# Substitutions in a minibinder against trafficking protein particle complex subunit 2-like protein

The target was trafficking protein particle complex subunit 2-like protein from Mucoromycota.

Target sequence: MANINISCIAIIGKQNNPLYIKNFSPSHPDLKYHYIAHTSCDVMEERASMKAQDMYLGVLFSMEDLSVYGYMTNTKIKFITVLTVPDVIIKDLDMKNIFRRIHSAYVNHASNPFYEIDSQKMIKSKKFEQEIDAIGRGRAHEGGNRNSQIAPAP

Starting binder sequence: SKLKEIFNDLLTDDMLKSLVKALVSLFGGDDEEFVEEMFKIFRKNLDDIDFDDDDDDDDIEDVFQKFRKVFRKLKDEIKKAIRKKSQ

All structures and binding outcomes below are computational predictions, and none was measured.

Step 1. The binder substitutions Leu10→Ser, Leu19→Tyr, Arg68→Tyr and Arg72→Asn together ranked far lower than the starting design, which remained the parent. Leu10 had rested against target Leu31 and Lys32, and Leu19 against target Phe61 and Met63. Both arginines had met target Asp42, Arg68 through a salt bridge. The variant could not be placed reliably on the target, so its contacts were unknown. Disrupting nonpolar packing and charge pairing at once was a plausible cause.

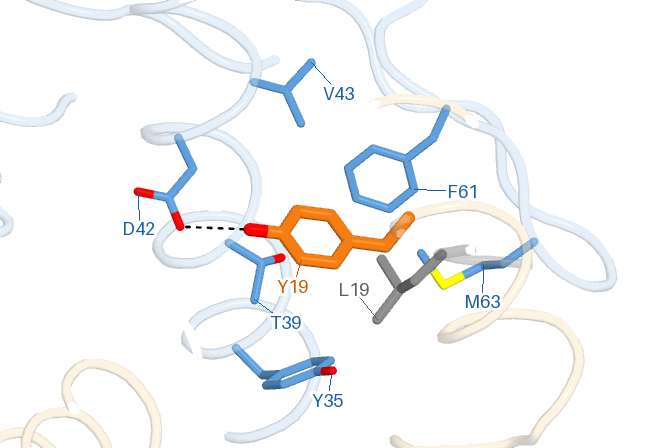
Leu19→Tyr near target Tyr35, Thr39, Asp42, Val43, Phe61 and Met63, with the old side chain gray, the new one orange and target residues blue. These views use one predicted model apiece and draw its polar contacts as dashes; the description keeps to bonds found in a majority of the models.

Step 2. Leu23→Phe and Phe67→Tyr came out about level with the parent and were not kept. In binder helix 2, Phe23 reached target Asp42 and Val43, where leucine had only grazed Val43. In helix 4, Tyr67 held on to target Tyr35 but lost Thr39. Some packing elsewhere, including against target Phe61 and Met63, also disappeared, so gains and losses may have cancelled.

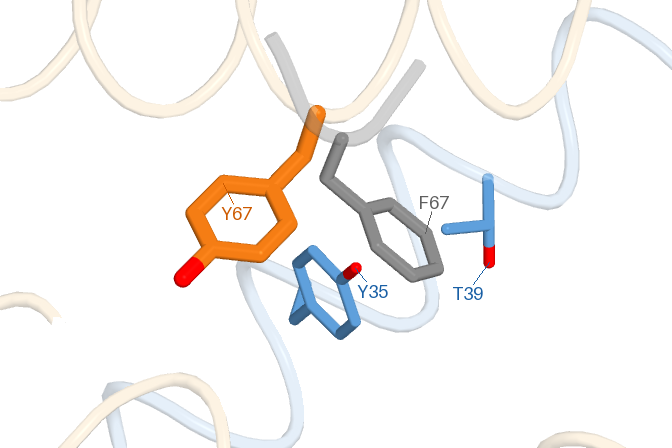
Phe67→Tyr beside target Tyr35 and Thr39.

Step 3. Ile60→Val left the ranking essentially unchanged, and the parent was retained. The shorter side chain in helix 4 settled against target Leu31, which isoleucine had only brushed, and binder Leu10 picked up target Pro29. These adjustments apparently mattered little.

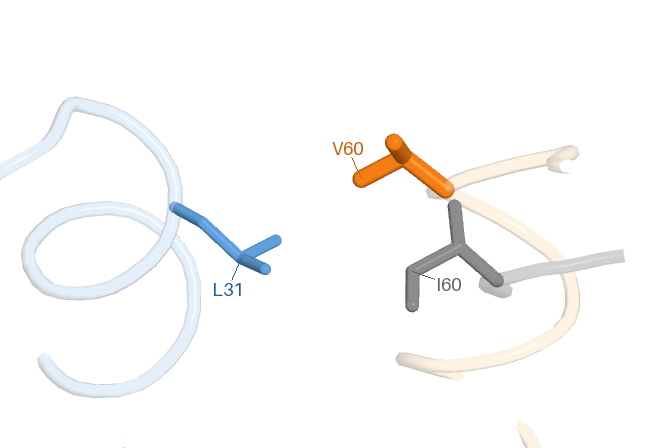
Ile60→Val next to target Leu31.

Step 4. With Ala22→Lys and Phe67→Leu, the design ranked lower and was dropped. Ala22 had touched target Phe61. Lysine added target Leu60 but brought its positive charge close to target Arg47. Leu67 kept target Tyr35 and no longer reached Thr39. Either charge repulsion or the missing aromatic ring could have accounted for the decline.

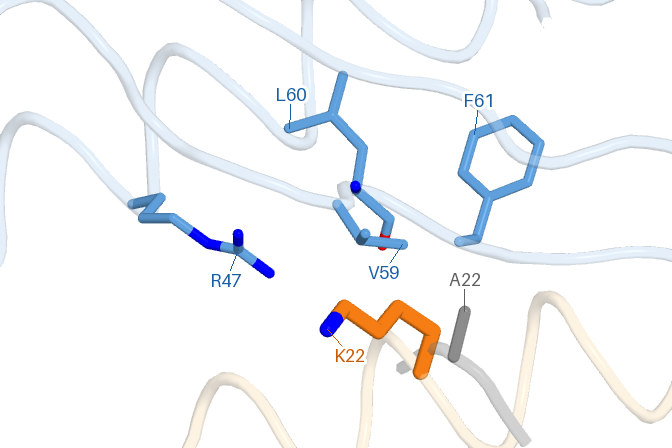
Ala22→Lys among target Arg47, Val59, Leu60 and Phe61.

Step 5. Leu10→Ile came out ahead in the prediction and was carried forward. This helix 1 residue still lay against target Leu31 and Lys32 and now also met Tyr35, while binder Leu19 gained target Thr39. Because leucine and isoleucine are isomers, the benefit probably came from shape, with branching nearer the backbone giving a closer fit to the target helix.

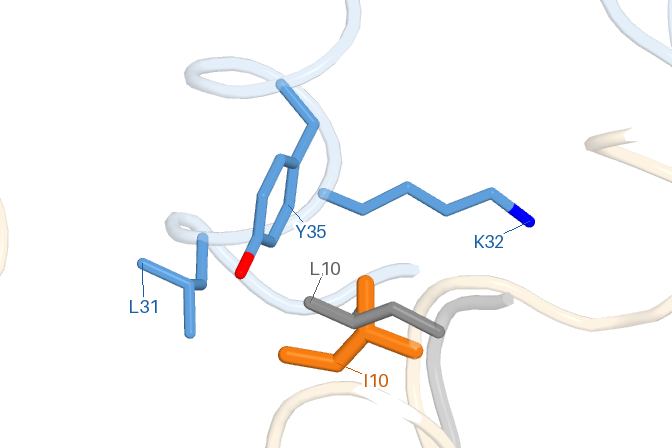
Leu10→Ile with target Leu31, Lys32 and Tyr35.

Step 6. Met15→Phe with Phe64→Leu ranked higher, giving a new parent. In helix 2, Met15 had contacted target Lys32 and Met63, and the phenyl ring extended this to Tyr35 and Ile36. In helix 4, Leu64 gave up target Leu31 but retained His34, Tyr35 and His38. Binder Phe71 also gained target Phe61. A rigid ring covering more nonpolar surface at position 15 was a reasonable explanation, although neither substitution was tested alone.

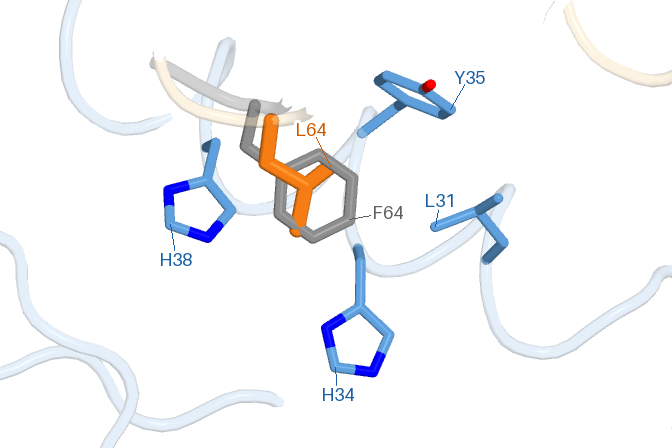
Phe64→Leu alongside target Leu31, His34, Tyr35 and His38.

Step 7. Phe71→Leu, on its own, fell far behind the parent in the prediction and was discarded. From helix 4, the ring had spanned target Thr39, Asp42, Val43 and Phe61, whereas leucine reached only Thr39 and Asp42. The smaller side chain presumably left a gap by the hydrophobic Val43 and Phe61, where the target's helix adjoined a strand.

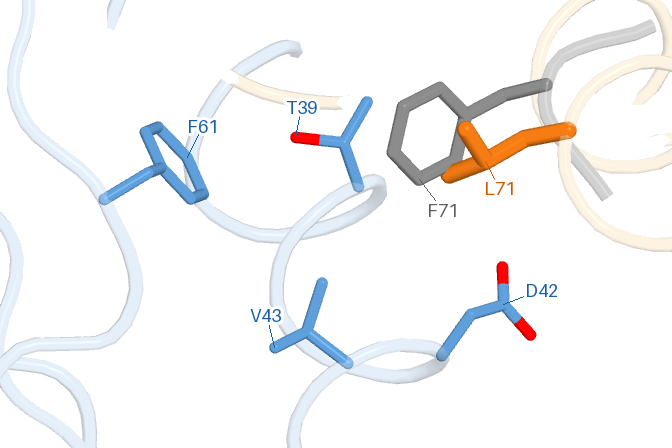
Phe71→Leu facing target Thr39, Asp42, Val43 and Phe61.

Step 8. The combination of Ser18→Ala, Leu26→Ile, Val70→Ala and Lys75→Met ranked lower, so the parent stood. Met75 lay against target Asp42 and Glu46 but could not replace lysine's salt bridge to Glu46. Ala18 only skimmed target Met63, on which serine had rested, and Ile26 traded target Glu46 for Met50. Position 70 had no consistent target contact in either form. Removing a positive charge from an acidic surface may have been costly, but that effect was not isolated.

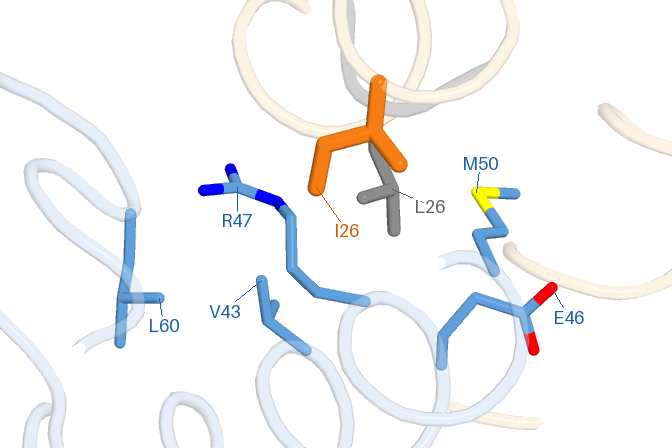
Leu26→Ile near target Val43, Glu46, Arg47, Met50 and Leu60.

Step 9. Ile6→Gln ranked higher and entered the parent. Isoleucine in helix 1 had scarcely reached target Leu31, whereas glutamine packed against it. The longer side chain may have offered its methylene groups to the leucine while leaving its polar amide in water.

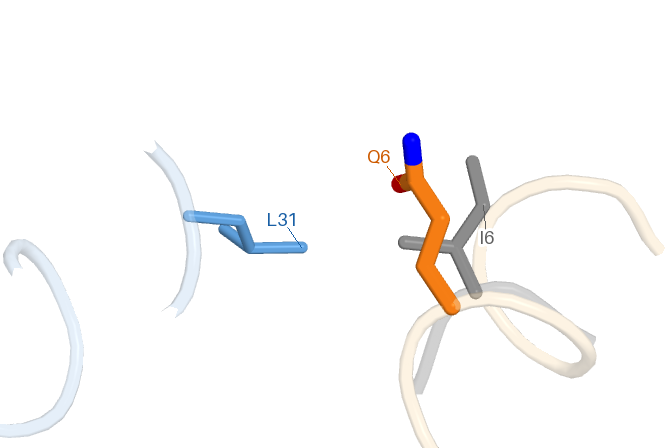
Ile6→Gln beside target Leu31.

Step 10. Leu11→Val and Lys84→Glu came out ahead in the prediction, and both were kept. Val11, in the loop after helix 1, touched target Tyr35 as leucine had, and neither residue at position 84 steadily engaged the target. Binder Leu26 gained target Met50, but the contacts offered no clear explanation for the improvement.

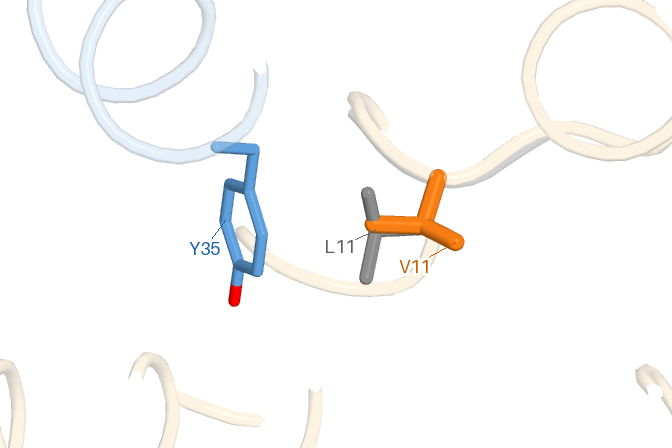
Leu11→Val next to target Tyr35.

Step 11. Pairing Leu16→Ile with Leu26→Ile put the design behind in the prediction, and it was set aside. Position 16 formed no lasting target contact before or after, and Ile26 met the same target residues as leucine: Val43, Glu46, Arg47 and Met50. Binder Phe15 lost target Lys32. The contacts explained little, although two additional β-branched residues may have made helix 2 less stable.

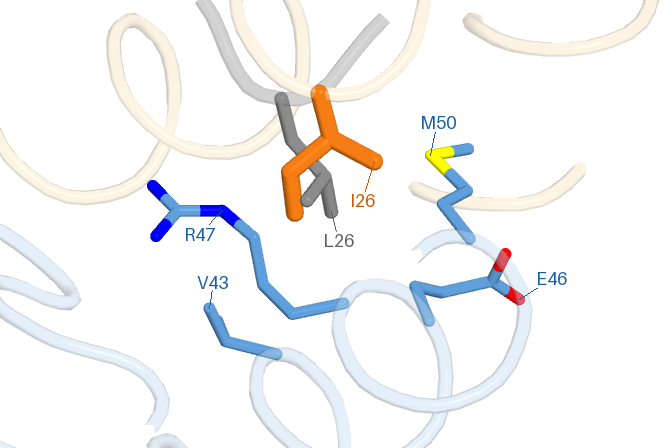
Leu26→Ile with target Val43, Glu46, Arg47 and Met50.

Step 12. Ser18→Ala, Leu26→Ile, Gly29→Ser and Gln65→Met together ranked higher and formed the new parent. Ala18 added target Phe61 to the existing Met63 contact, and Met65 lay against target His38, which glutamine had hardly reached. Ile26 kept only target Glu46 and Arg47, and loop position 29 remained without a stable contact. Binder Thr12 gained a hydrogen bond to target Glu64, while binder Asp14 bonded to that residue's backbone and met target Met63. These additions may have driven the gain. Ala18 and Ile26 had also appeared in the lower-ranking design of step 8, so neither could be credited individually.

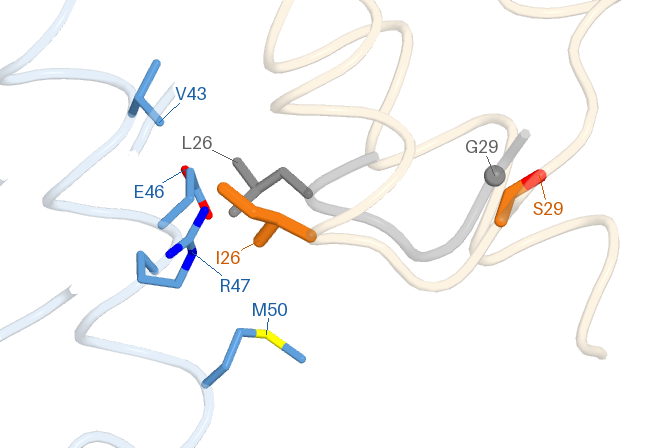
Leu26→Ile and Gly29→Ser, shown with target Val43, Glu46, Arg47 and Met50.

Step 13. A design carrying Phe15→Pro, Ala18→Ile, Met65→Phe and Phe71→Trp ranked far lower and was not retained. The binder shifted on the target. Pro15 kept target Tyr35 but lost Ile36, Phe61 and Met63, while Ile18 left target Phe61 for Tyr35, Ile36 and Thr39. Phe65 lost target His38. Trp71 hydrogen-bonded to target Asp42 but gave up Val43, and helix 1 shed contacts with target Leu31 and Tyr35. Proline in helix 2, combined with added bulk, probably disturbed the overall fit.

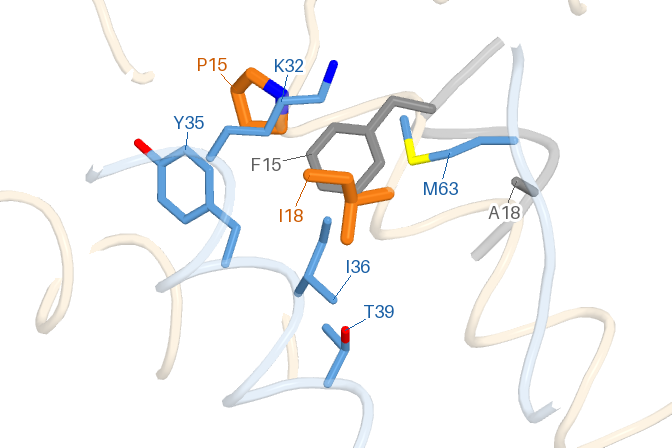
Ala18→Ile and Phe15→Pro with target Lys32, Tyr35, Ile36, Thr39 and Met63, the old binder overlaid on the new pose.

Step 14. Ile26→Leu, Leu64→Met, Met65→Arg and Ala81→Leu came out behind in the prediction, leaving the parent in place. Leu26 regained target Met50 and Met64 added target His34, but Arg65 did not hold target His38. Position 81 stayed off the interface. The hydrogen bonds from binder Thr12 and Asp14 to target Glu64 also disappeared, and the losses seemingly outweighed the extra packing.

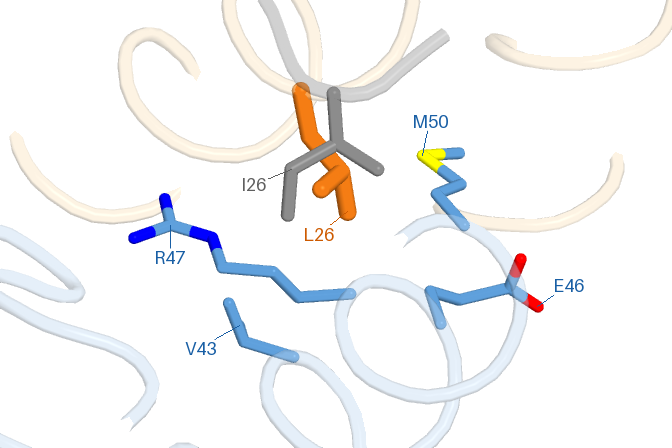
Ile26→Leu among target Val43, Glu46, Arg47 and Met50.

Step 15. Asp14→Ser with Ile60→Pro ranked about even with the parent and was not adopted. Ser14 preserved the hydrogen bond to the backbone of target Glu64, though not aspartate's packing against Met63 and Glu64. Pro60 touched target Leu31 as isoleucine had. The backbone hydrogen bond may therefore have been the more useful part of the contact at position 14.

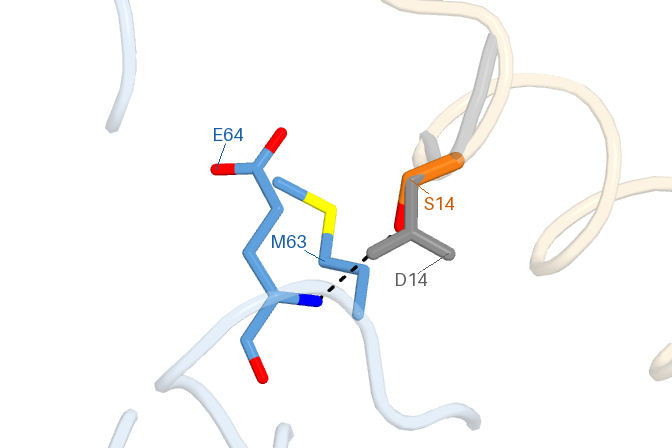
Asp14→Ser beside target Met63 and Glu64.

Step 16. After Ala22→Phe and Met65→Phe, the design came out far behind in the prediction and was discarded. Phe22 pressed against target Val43, Leu60 and Phe61, which alanine had only grazed, while Phe65 again failed to engage target His38. Binder Thr12 and Asp14 lost their hydrogen bonds to target Glu64. The ring at position 22 may have wedged helix 2 outward, although position 65 could also have contributed.

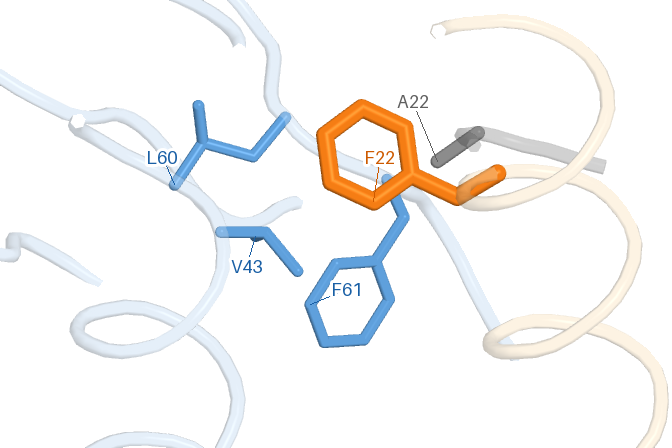
Ala22→Phe facing target Val43, Leu60 and Phe61.

Step 17. Ala18→Val and Leu19→Met ranked far lower, and the parent was kept. Both positions retained their target partners, Phe61 and Met63 for residue 18 and Thr39 and Phe61 for residue 19. However, the hydrogen bonds to target Glu64 were lost, as was the contact between binder Asp14 and target Met63. This suggested that the face of helix 2 had little room for altered side-chain shapes.

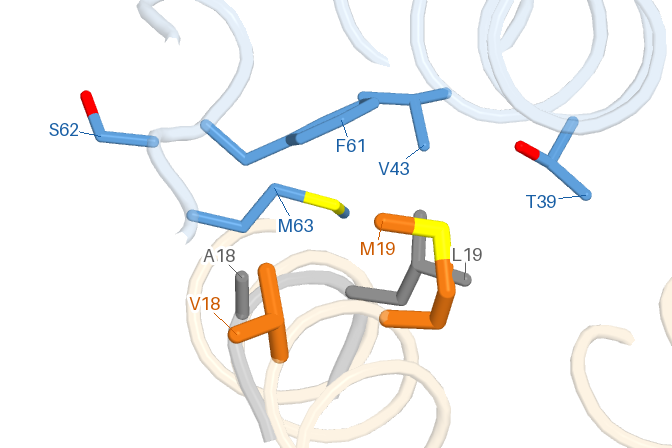
Ala18→Val and Leu19→Met near target Thr39, Val43, Phe61, Ser62 and Met63.

The best design overall came from step 12. It ranked far higher than the starting binder, and its interface was predicted with confidence. It carried Ile6→Gln, Leu10→Ile, Leu11→Val, Met15→Phe, Ser18→Ala, Leu26→Ile, Gly29→Ser, Phe64→Leu, Gln65→Met and Lys84→Glu.

Final binder sequence: SKLKEQFNDIVTDDFLKALVKALVSIFGSDDEEFVEEMFKIFRKNLDDIDFDDDDDDDDIEDVLMKFRKVFRKLKDEIKKAIREKSQ

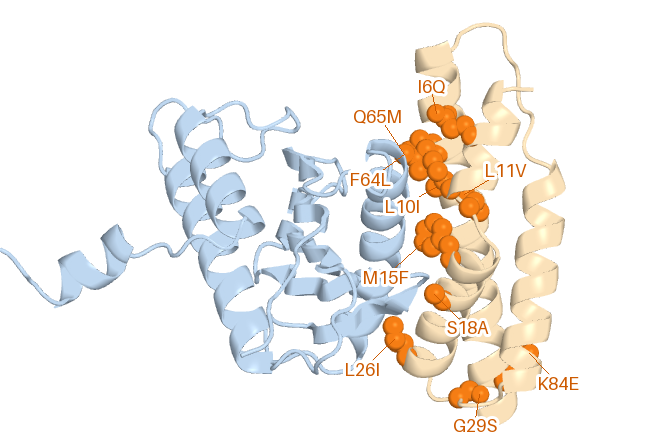
The final complex, with the target pale blue, the binder pale orange and side chains that differ from the start as orange spheres.

The predictions favored a binder that covered the target helix from Leu31 to Val43, and the neighboring Phe61 and Met63, with closely fitted, mostly nonpolar side chains. Single substitutions gave the firmest evidence: phenylalanine over leucine at binder position 71, isoleucine over leucine at 10, and glutamine over isoleucine at 6. Binder Phe7, Val11, Phe15, Leu64 and Phe67 surrounded target Tyr35, with Phe15 bridging to the strand, and Met65 covered target His38. Opposite that strand, the preferred arrangement was small alanines at binder positions 18 and 22, with leucine at 19.

Among polar contacts, the favored design paired positive side chains with the target's acidic patch: binder Arg68 and Arg72 with Asp42, Lys75 with Glu45 and Glu46, and Lys79 with Glu46. It also hydrogen-bonded to target Glu64 from positions 12 and 14, contacts that several lower-ranking designs lost. The predictions argued most directly against shrinking binder Phe71 to leucine. With less certainty, because the substitutions came in groups, they disfavored proline at 15, added bulk at 18, 19 or 22, phenylalanine or arginine at 65, a positive charge beside target Arg47, and removal of the salt bridges.